Interviewer: The target is bacterial lactoylglutathione lyase: MSKEINLEGYRLAHTMIRVKDLEASFNFYCKTLGMKVLRKTDYPEGKFTNAFIGYGLETESPCLELTHNWDQKEDYDKGNGWGHVCIETPDVYKACEDLEKLGVNITRKPGPMKHGTRVIAFCEDPDGYKVELNEPIKV

The starting minibinder is: GFSFEKIAYLVDNGTPEEVAKYLIKYIKEEFLPETFEKEYKKLSKEEQKAVVKSFIKQSKNNDDIKTLRKAAEEFLMVFWSFVLFGPEALKSQ

Designer: All structures and binding outcomes here are computed predictions, untested by experiment.

Interviewer: What verdict would you give the binder replacements K70H and E73Y together?

Designer: Unfavourable; predicted binding goes down, so the start remains the incumbent, our best design so far. In binder helix 5, K70 lies against target L57 and forms a salt bridge with target E60, while E73 hydrogen-bonds to target T59 and the backbone of E58 and T59. The mutant cannot be placed reliably, so its contacts are unknown, and neither replacement can be blamed alone.

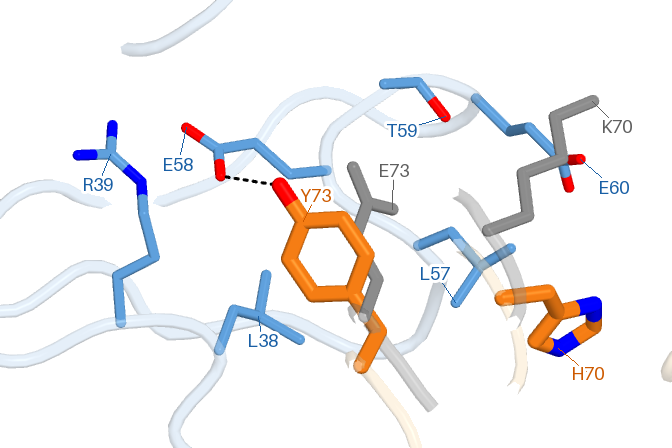
K70H and E73Y near target L57, E58, T59 and E60, with old side chains gray, new ones orange and target residues blue. Dashes in these pictures mark polar contacts in a single prediction; only those that persist from model to model count as bonds in the text.

Interviewer: Does S81D with F85N weaken or strengthen binding?

Designer: Neither; predicted binding is about steady, and the incumbent stays. In helix 5, S81 only grazes target K36, whereas aspartate forms a salt bridge with it. Meanwhile, F85 rests against target F26, C30 and K31, and the smaller, polar asparagine gives up nearly all of that. A gain and a loss may be cancelling.

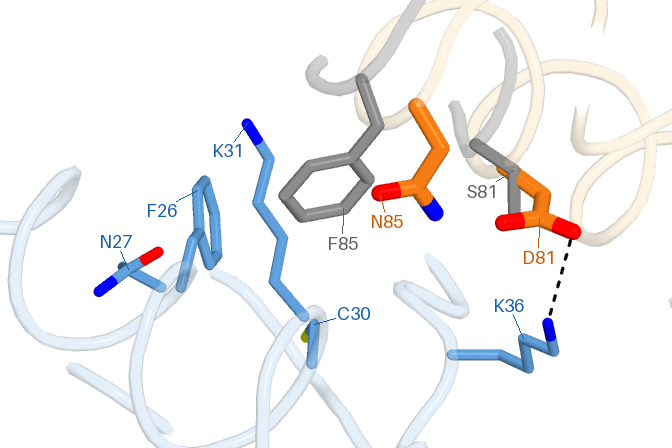
S81D and F85N beside target F26, C30, K31 and K36.

Interviewer: Would you expect P33D to destabilise the complex?

Designer: No, the complex is predicted to be greatly stabilised, and this mutant becomes the incumbent. Proline in this binder loop simply leans on target T41. Aspartate keeps that contact and adds a hydrogen bond, which proline's side chain cannot make. A short polar group seems to suit the spot, even though binder E39 now approaches the similarly charged target D42.

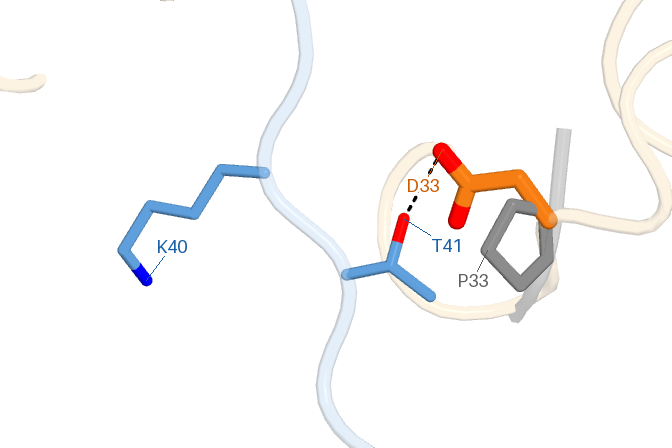
P33D beside target K40 and T41.

Interviewer: How would you classify the effect of T35H on affinity: enhancing, neutral or detrimental?

Designer: Detrimental, in the prediction. T35, in binder helix 3, touches target T41 and hydrogen-bonds to the backbone of target D42. Histidine keeps the touch but loses the bond, perhaps because its ring cannot stand in for a small hydroxyl. Farther off, binder E73 loses its bond to the target E58 backbone.

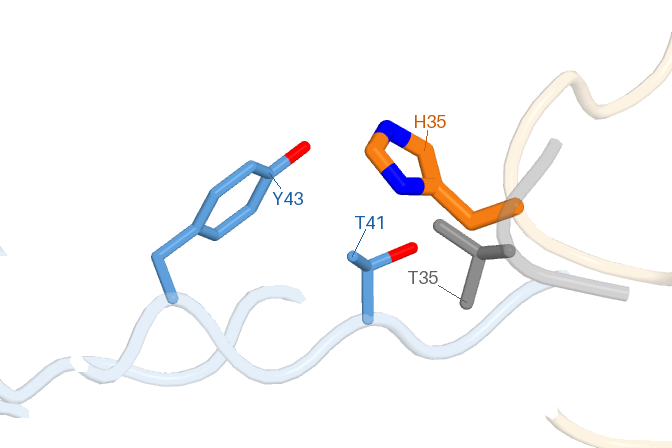
T35H near target T41 and Y43, with the old binder laid onto the new pose.

Interviewer: A colleague thinks the mutant with E74L and L76N binds more poorly than the incumbent. Is that true?

Designer: No, it is predicted to bind more strongly, and both helix 5 replacements are carried forward. Position 74 hardly reaches target L57 with either side chain. L76 only skims target V37, L38 and R39, whereas asparagine settles against R39, which binder W80 now meets too. The like-charge pairing of binder E39 with target D42 disappears, and one appears between binder D64 and target E60. Closer contact around R39 may help, but I cannot credit either replacement separately.

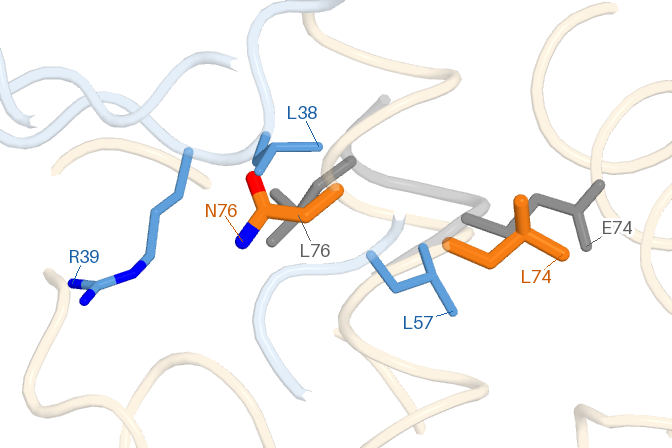
E74L and L76N near target L38, R39 and L57.

Interviewer: Is the N76F mutant affinity-enhancing, affinity-reducing or neutral?

Designer: Strongly affinity-reducing, as modelled. Phenylalanine gives up the close contact with target R39 and, like the earlier leucine, merely brushes that strand. Binder D33 also loses its hold on target T41. I infer that a compact polar residue fits beside this arginine better than a bulky hydrophobic one.

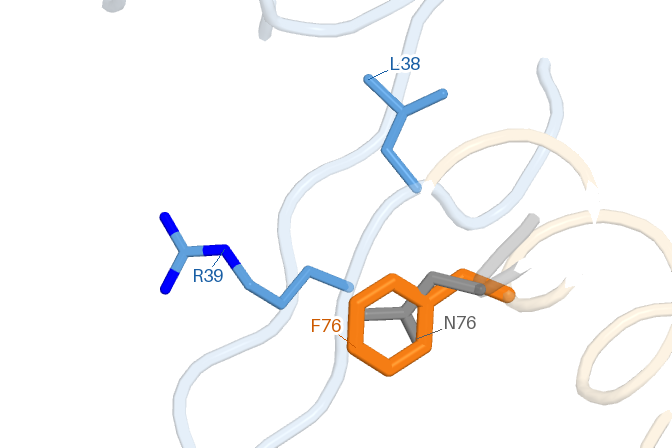
N76F beside target L38 and R39.

Interviewer: What is your verdict on D33E?

Designer: Very unfavourable; predicted binding falls sharply. Glutamate still touches and hydrogen-bonds to target T41, so its own contacts don't explain the drop. However, binder F31, N76 and W80 all lose contact with target R39. The extra methylene may preserve the local bond at the expense of the surrounding fit.

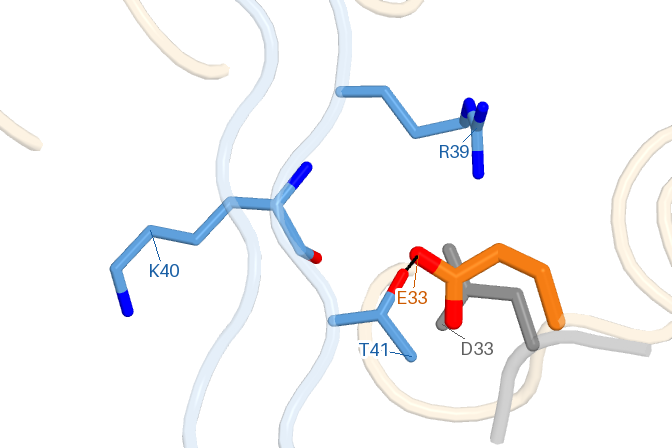
D33E near target R39, K40 and T41.

Interviewer: Does S81N weaken or strengthen binding?

Designer: It strengthens predicted binding, and this mutant is the new incumbent. Where serine scarcely reaches target K36, asparagine sits against K36 and V37 and hydrogen-bonds to the V37 backbone. Binder F85 also gains contact with target K31. The small amide probably combines enough reach with a shape that suits this strand.

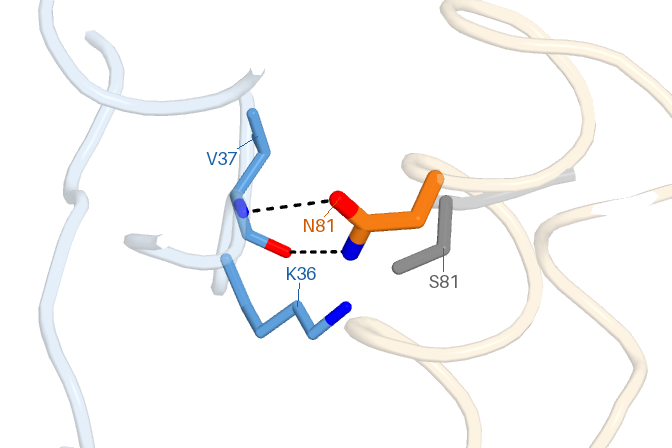
S81N beside target K36 and V37.

Interviewer: Would you expect T35E to destabilise the complex?

Designer: Yes, the predicted destabilisation is large. Threonine's contact with target T41 and its bond to the D42 backbone both go, leaving glutamate only glancing off D42. Binder D33 also lets go of T41, and binder F31 of target R39. A longer, negative side chain seems poorly suited to a close approach beside an aspartate.

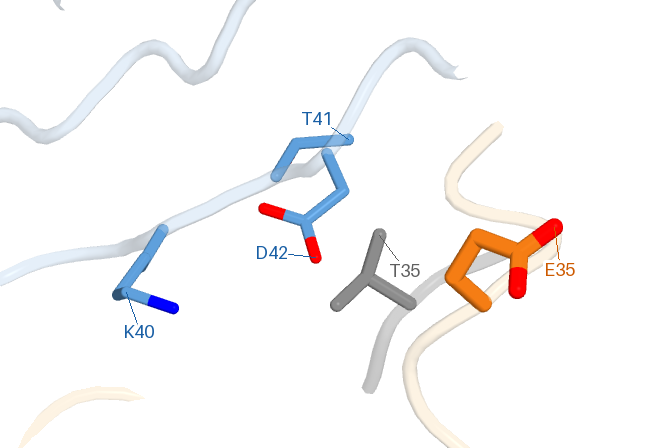
T35E near target K40, T41 and D42.

Interviewer: Is the effect of E73R on affinity enhancing, neutral or detrimental?

Designer: Severely detrimental, by the prediction. Binder E73 lies along target L57, E58 and T59, hydrogen-bonding to T59 and the backbone of E58 and T59, despite sharing E58's charge. Arginine makes a salt bridge with E58, but forfeits those bonds and comes near the positive target R39. Binder F31 loses contact with R39, and binder K70 sits less closely against target E60. The hydrogen bonds apparently matter more than complementing one nearby charge.

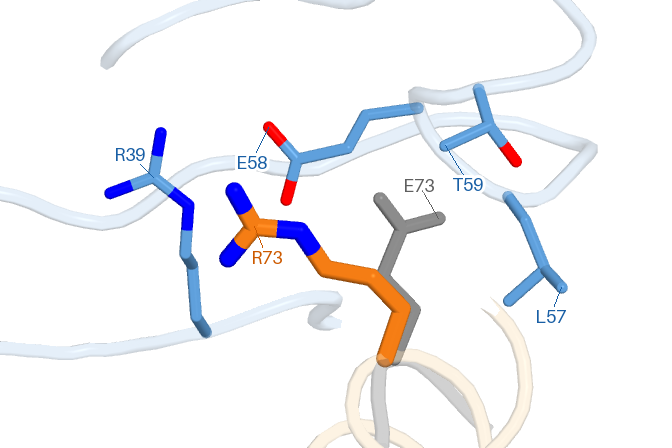
E73R among target R39, L57, E58 and T59.

Interviewer: My colleague expects the E73P mutant to bind more poorly than the incumbent. Do you agree?

Designer: Yes, the prediction sides with your colleague. Proline still touches target L57 and T59, but makes none of glutamate's hydrogen bonds and may also strain helix 5. New contacts from binder L74 to target L57 and binder L84 to target K40 don't appear to compensate.

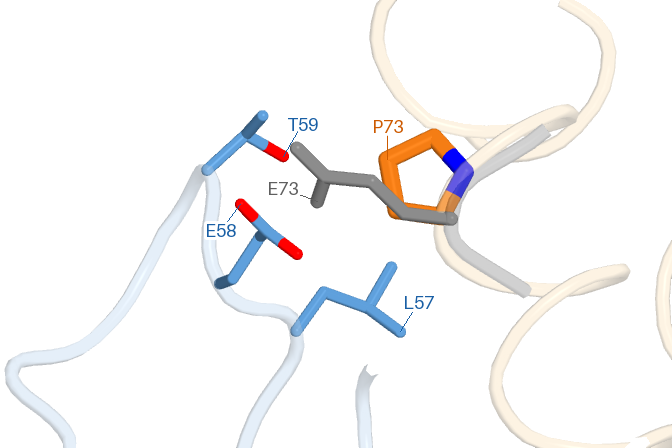
E73P beside target L57, E58 and T59.

Interviewer: Would you class the E73Q mutant as affinity-enhancing, affinity-reducing or neutral?

Designer: Affinity-reducing, as computed. Glutamine is nearly the same size and removes the like-charge pairing with target E58. It keeps a hydrogen bond to target T59, but loses the backbone bonds and the snug fit along the loop, while binder F31 leaves target R39. This suggests the carboxylate itself matters, plausibly because both its oxygens can accept bonds from backbone NH groups.

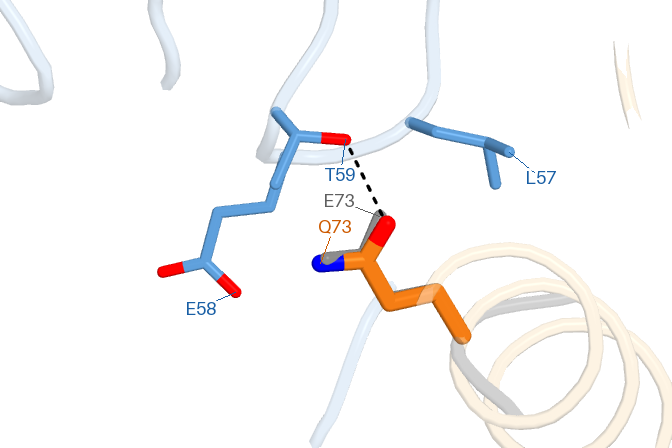
E73Q beside target L57, E58 and T59.

Interviewer: What verdict does N81V get?

Designer: Very unfavourable; modelled binding goes down steeply. Valine stays against target K36 but loses both the contact and the backbone bond with V37, and binder F31 parts from target R39. Valine's side chain cannot hydrogen-bond, and its branching is generally awkward in a helix; either could contribute.

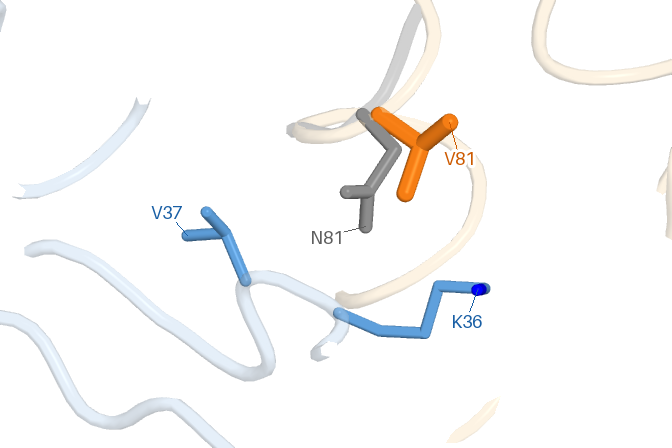
N81V beside target K36 and V37.

Interviewer: Does K70F weaken or strengthen binding?

Designer: It weakens predicted binding. Phenylalanine rests against target L57 and E60 as lysine does, but cannot form the salt bridge with E60. Binder R69 picks up a contact with target T59. Since the packing survives, the missing positive charge is the likeliest cause.

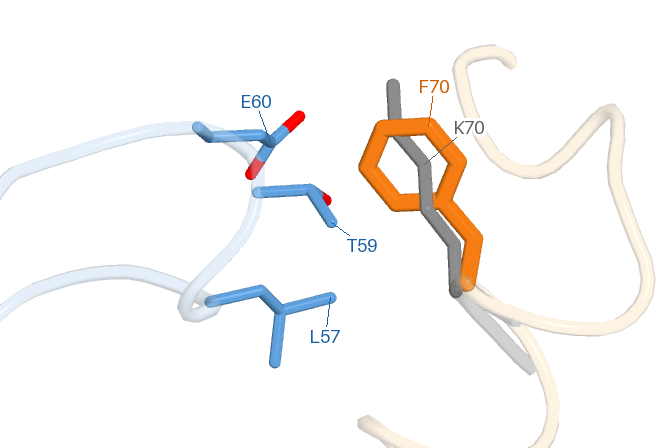
K70F near target L57, T59 and E60.

Interviewer: Would you expect E73H to destabilise the complex?

Designer: Yes, the modelled complex is less stable. Histidine lies against target E58 and T59 without any of glutamate's hydrogen bonds. Binder L74 gains contact with target L57, but binder F31 and K70 lose their close fit to target R39 and E60, respectively. Again, simply touching this loop seems insufficient.

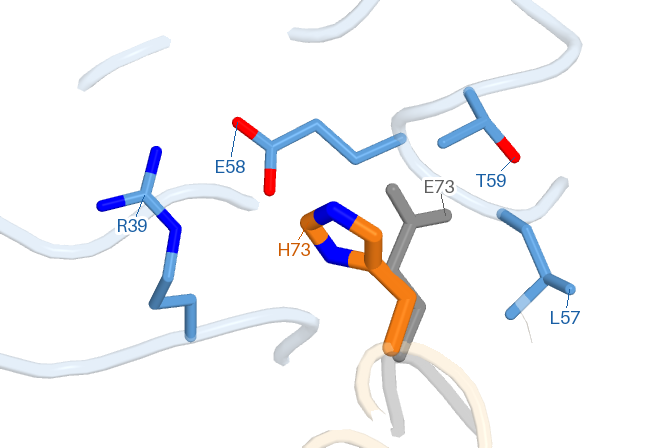
E73H among target R39, L57, E58 and T59.

Interviewer: How do you classify D64E: enhancing, neutral or detrimental?

Designer: Neutral for predicted affinity, so the incumbent keeps D64. Either acid in this binder loop sits near the negative target E60. Lengthening the side chain neither relieves that pairing nor adds a contact.

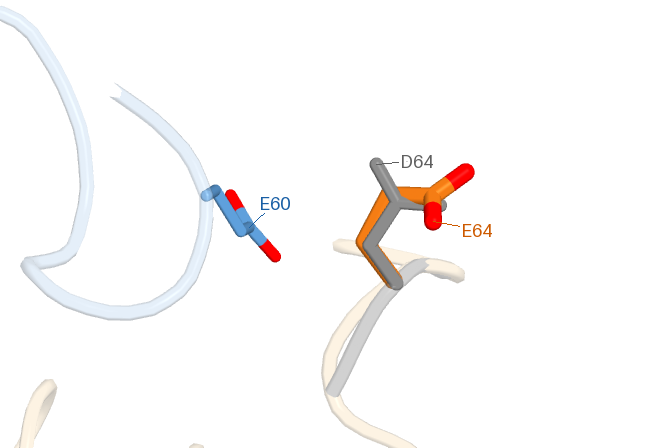
D64E near target E60.

Interviewer: Is it true, as my colleague thinks, that the D33L mutant binds more poorly than the incumbent?

Designer: Yes, it is predicted to bind far more poorly. Leucine loses aspartate's contact and hydrogen bond with target T41 and only just reaches target R39. Binder T35 also comes away from target T41 and D42, and binder F31 from R39. The short aspartate may help seat this whole stretch of the binder.

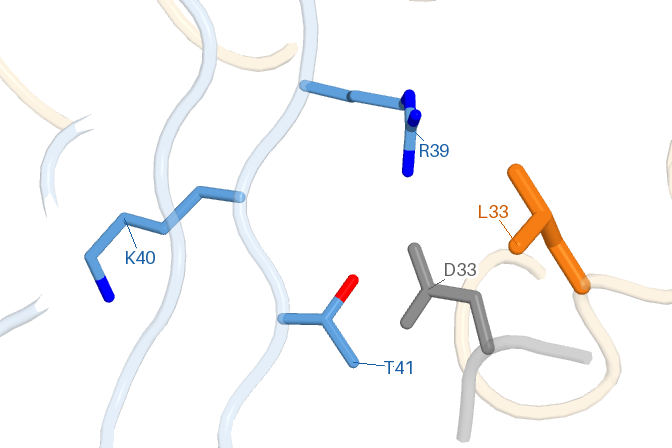
D33L near target R39, K40 and T41.

Interviewer: Is the W80K mutant affinity-enhancing, affinity-reducing or neutral?

Designer: Strongly affinity-reducing, in the prediction. From helix 5, tryptophan spreads across target V37, R39 and K40. The mutant has no dependable modelled arrangement, so I can only reason from chemistry: lysine removes a broad aromatic surface and would bring positive charge toward an already positive patch.

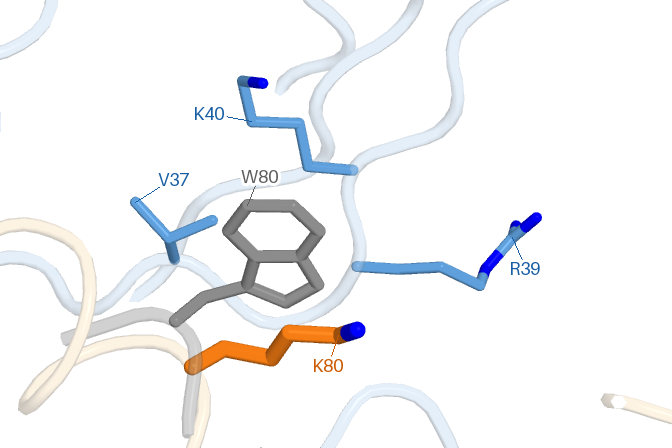
W80K near target V37, R39 and K40.

Interviewer: What verdict would you give N81H?

Designer: Very unfavourable; predicted binding drops a long way. Yet histidine, like asparagine, contacts target K36 and V37 and hydrogen-bonds to the V37 backbone, so the contacts don't explain the result. The larger ring may fit less comfortably, but that is a guess.

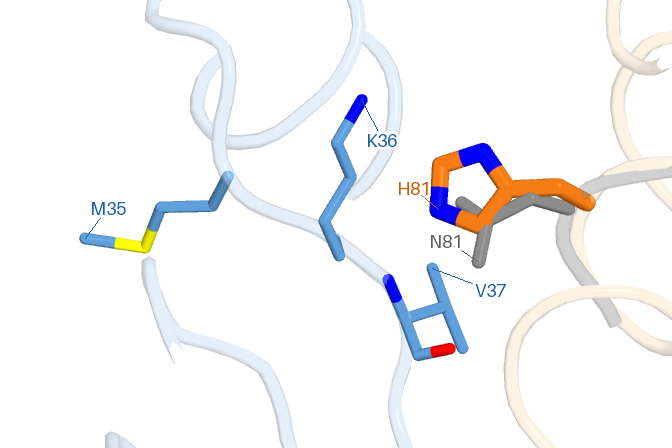
N81H near target M35, K36 and V37.

Interviewer: Which design ranks best overall?

Designer: The one carrying P33D, E74L, L76N and S81N. It is predicted to bind far better than the start, and its interface is modelled with confidence. Its sequence is: GFSFEKIAYLVDNGTPEEVAKYLIKYIKEEFLDETFEKEYKKLSKEEQKAVVKSFIKQSKNNDDIKTLRKAAELFNMVFWNFVLFGPEALKSQ

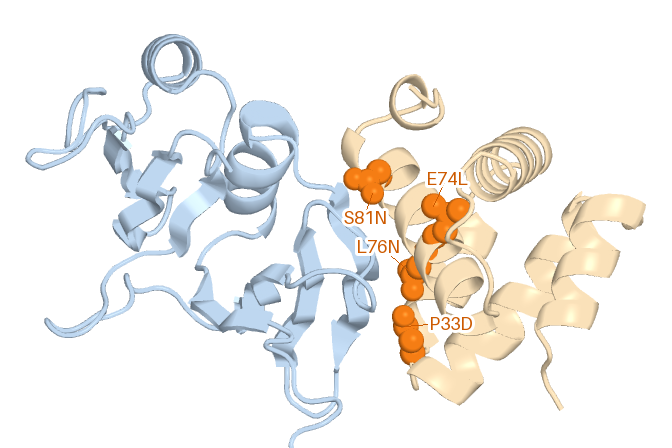
The whole final complex, with the target pale blue, the binder pale orange and the side chains that differ from the start as orange spheres.

Interviewer: What does this target want from a binder?

Designer: The predictions favour compact polar side chains along the target's strand from K36 to D42. On the binder, that means aspartate at 33 for target T41, threonine at 35 for the D42 backbone, asparagine at 76 against R39, and asparagine at 81 for the V37 backbone. At the target's loop from L57 to E60, they favour a hydrogen-bonding glutamate at binder 73 and a salt-bridging lysine at 70.

They also favour tryptophan at binder 80 across the strand. Binder F31 meets target R39, M77 covers target K36 and L38, and L84 and F85 gather around target F26 and V37, although none of these four hydrophobic residues is varied alone. Binder 64 accepts either acid.

The predictions argue against a longer or hydrophobic residue at 33, larger ones at 35, phenylalanine at 70 or 76, lysine at 80, and valine or histidine at 81. They also argue against giving up the backbone hydrogen bonds of binder E73 just to relieve a nearby like charge.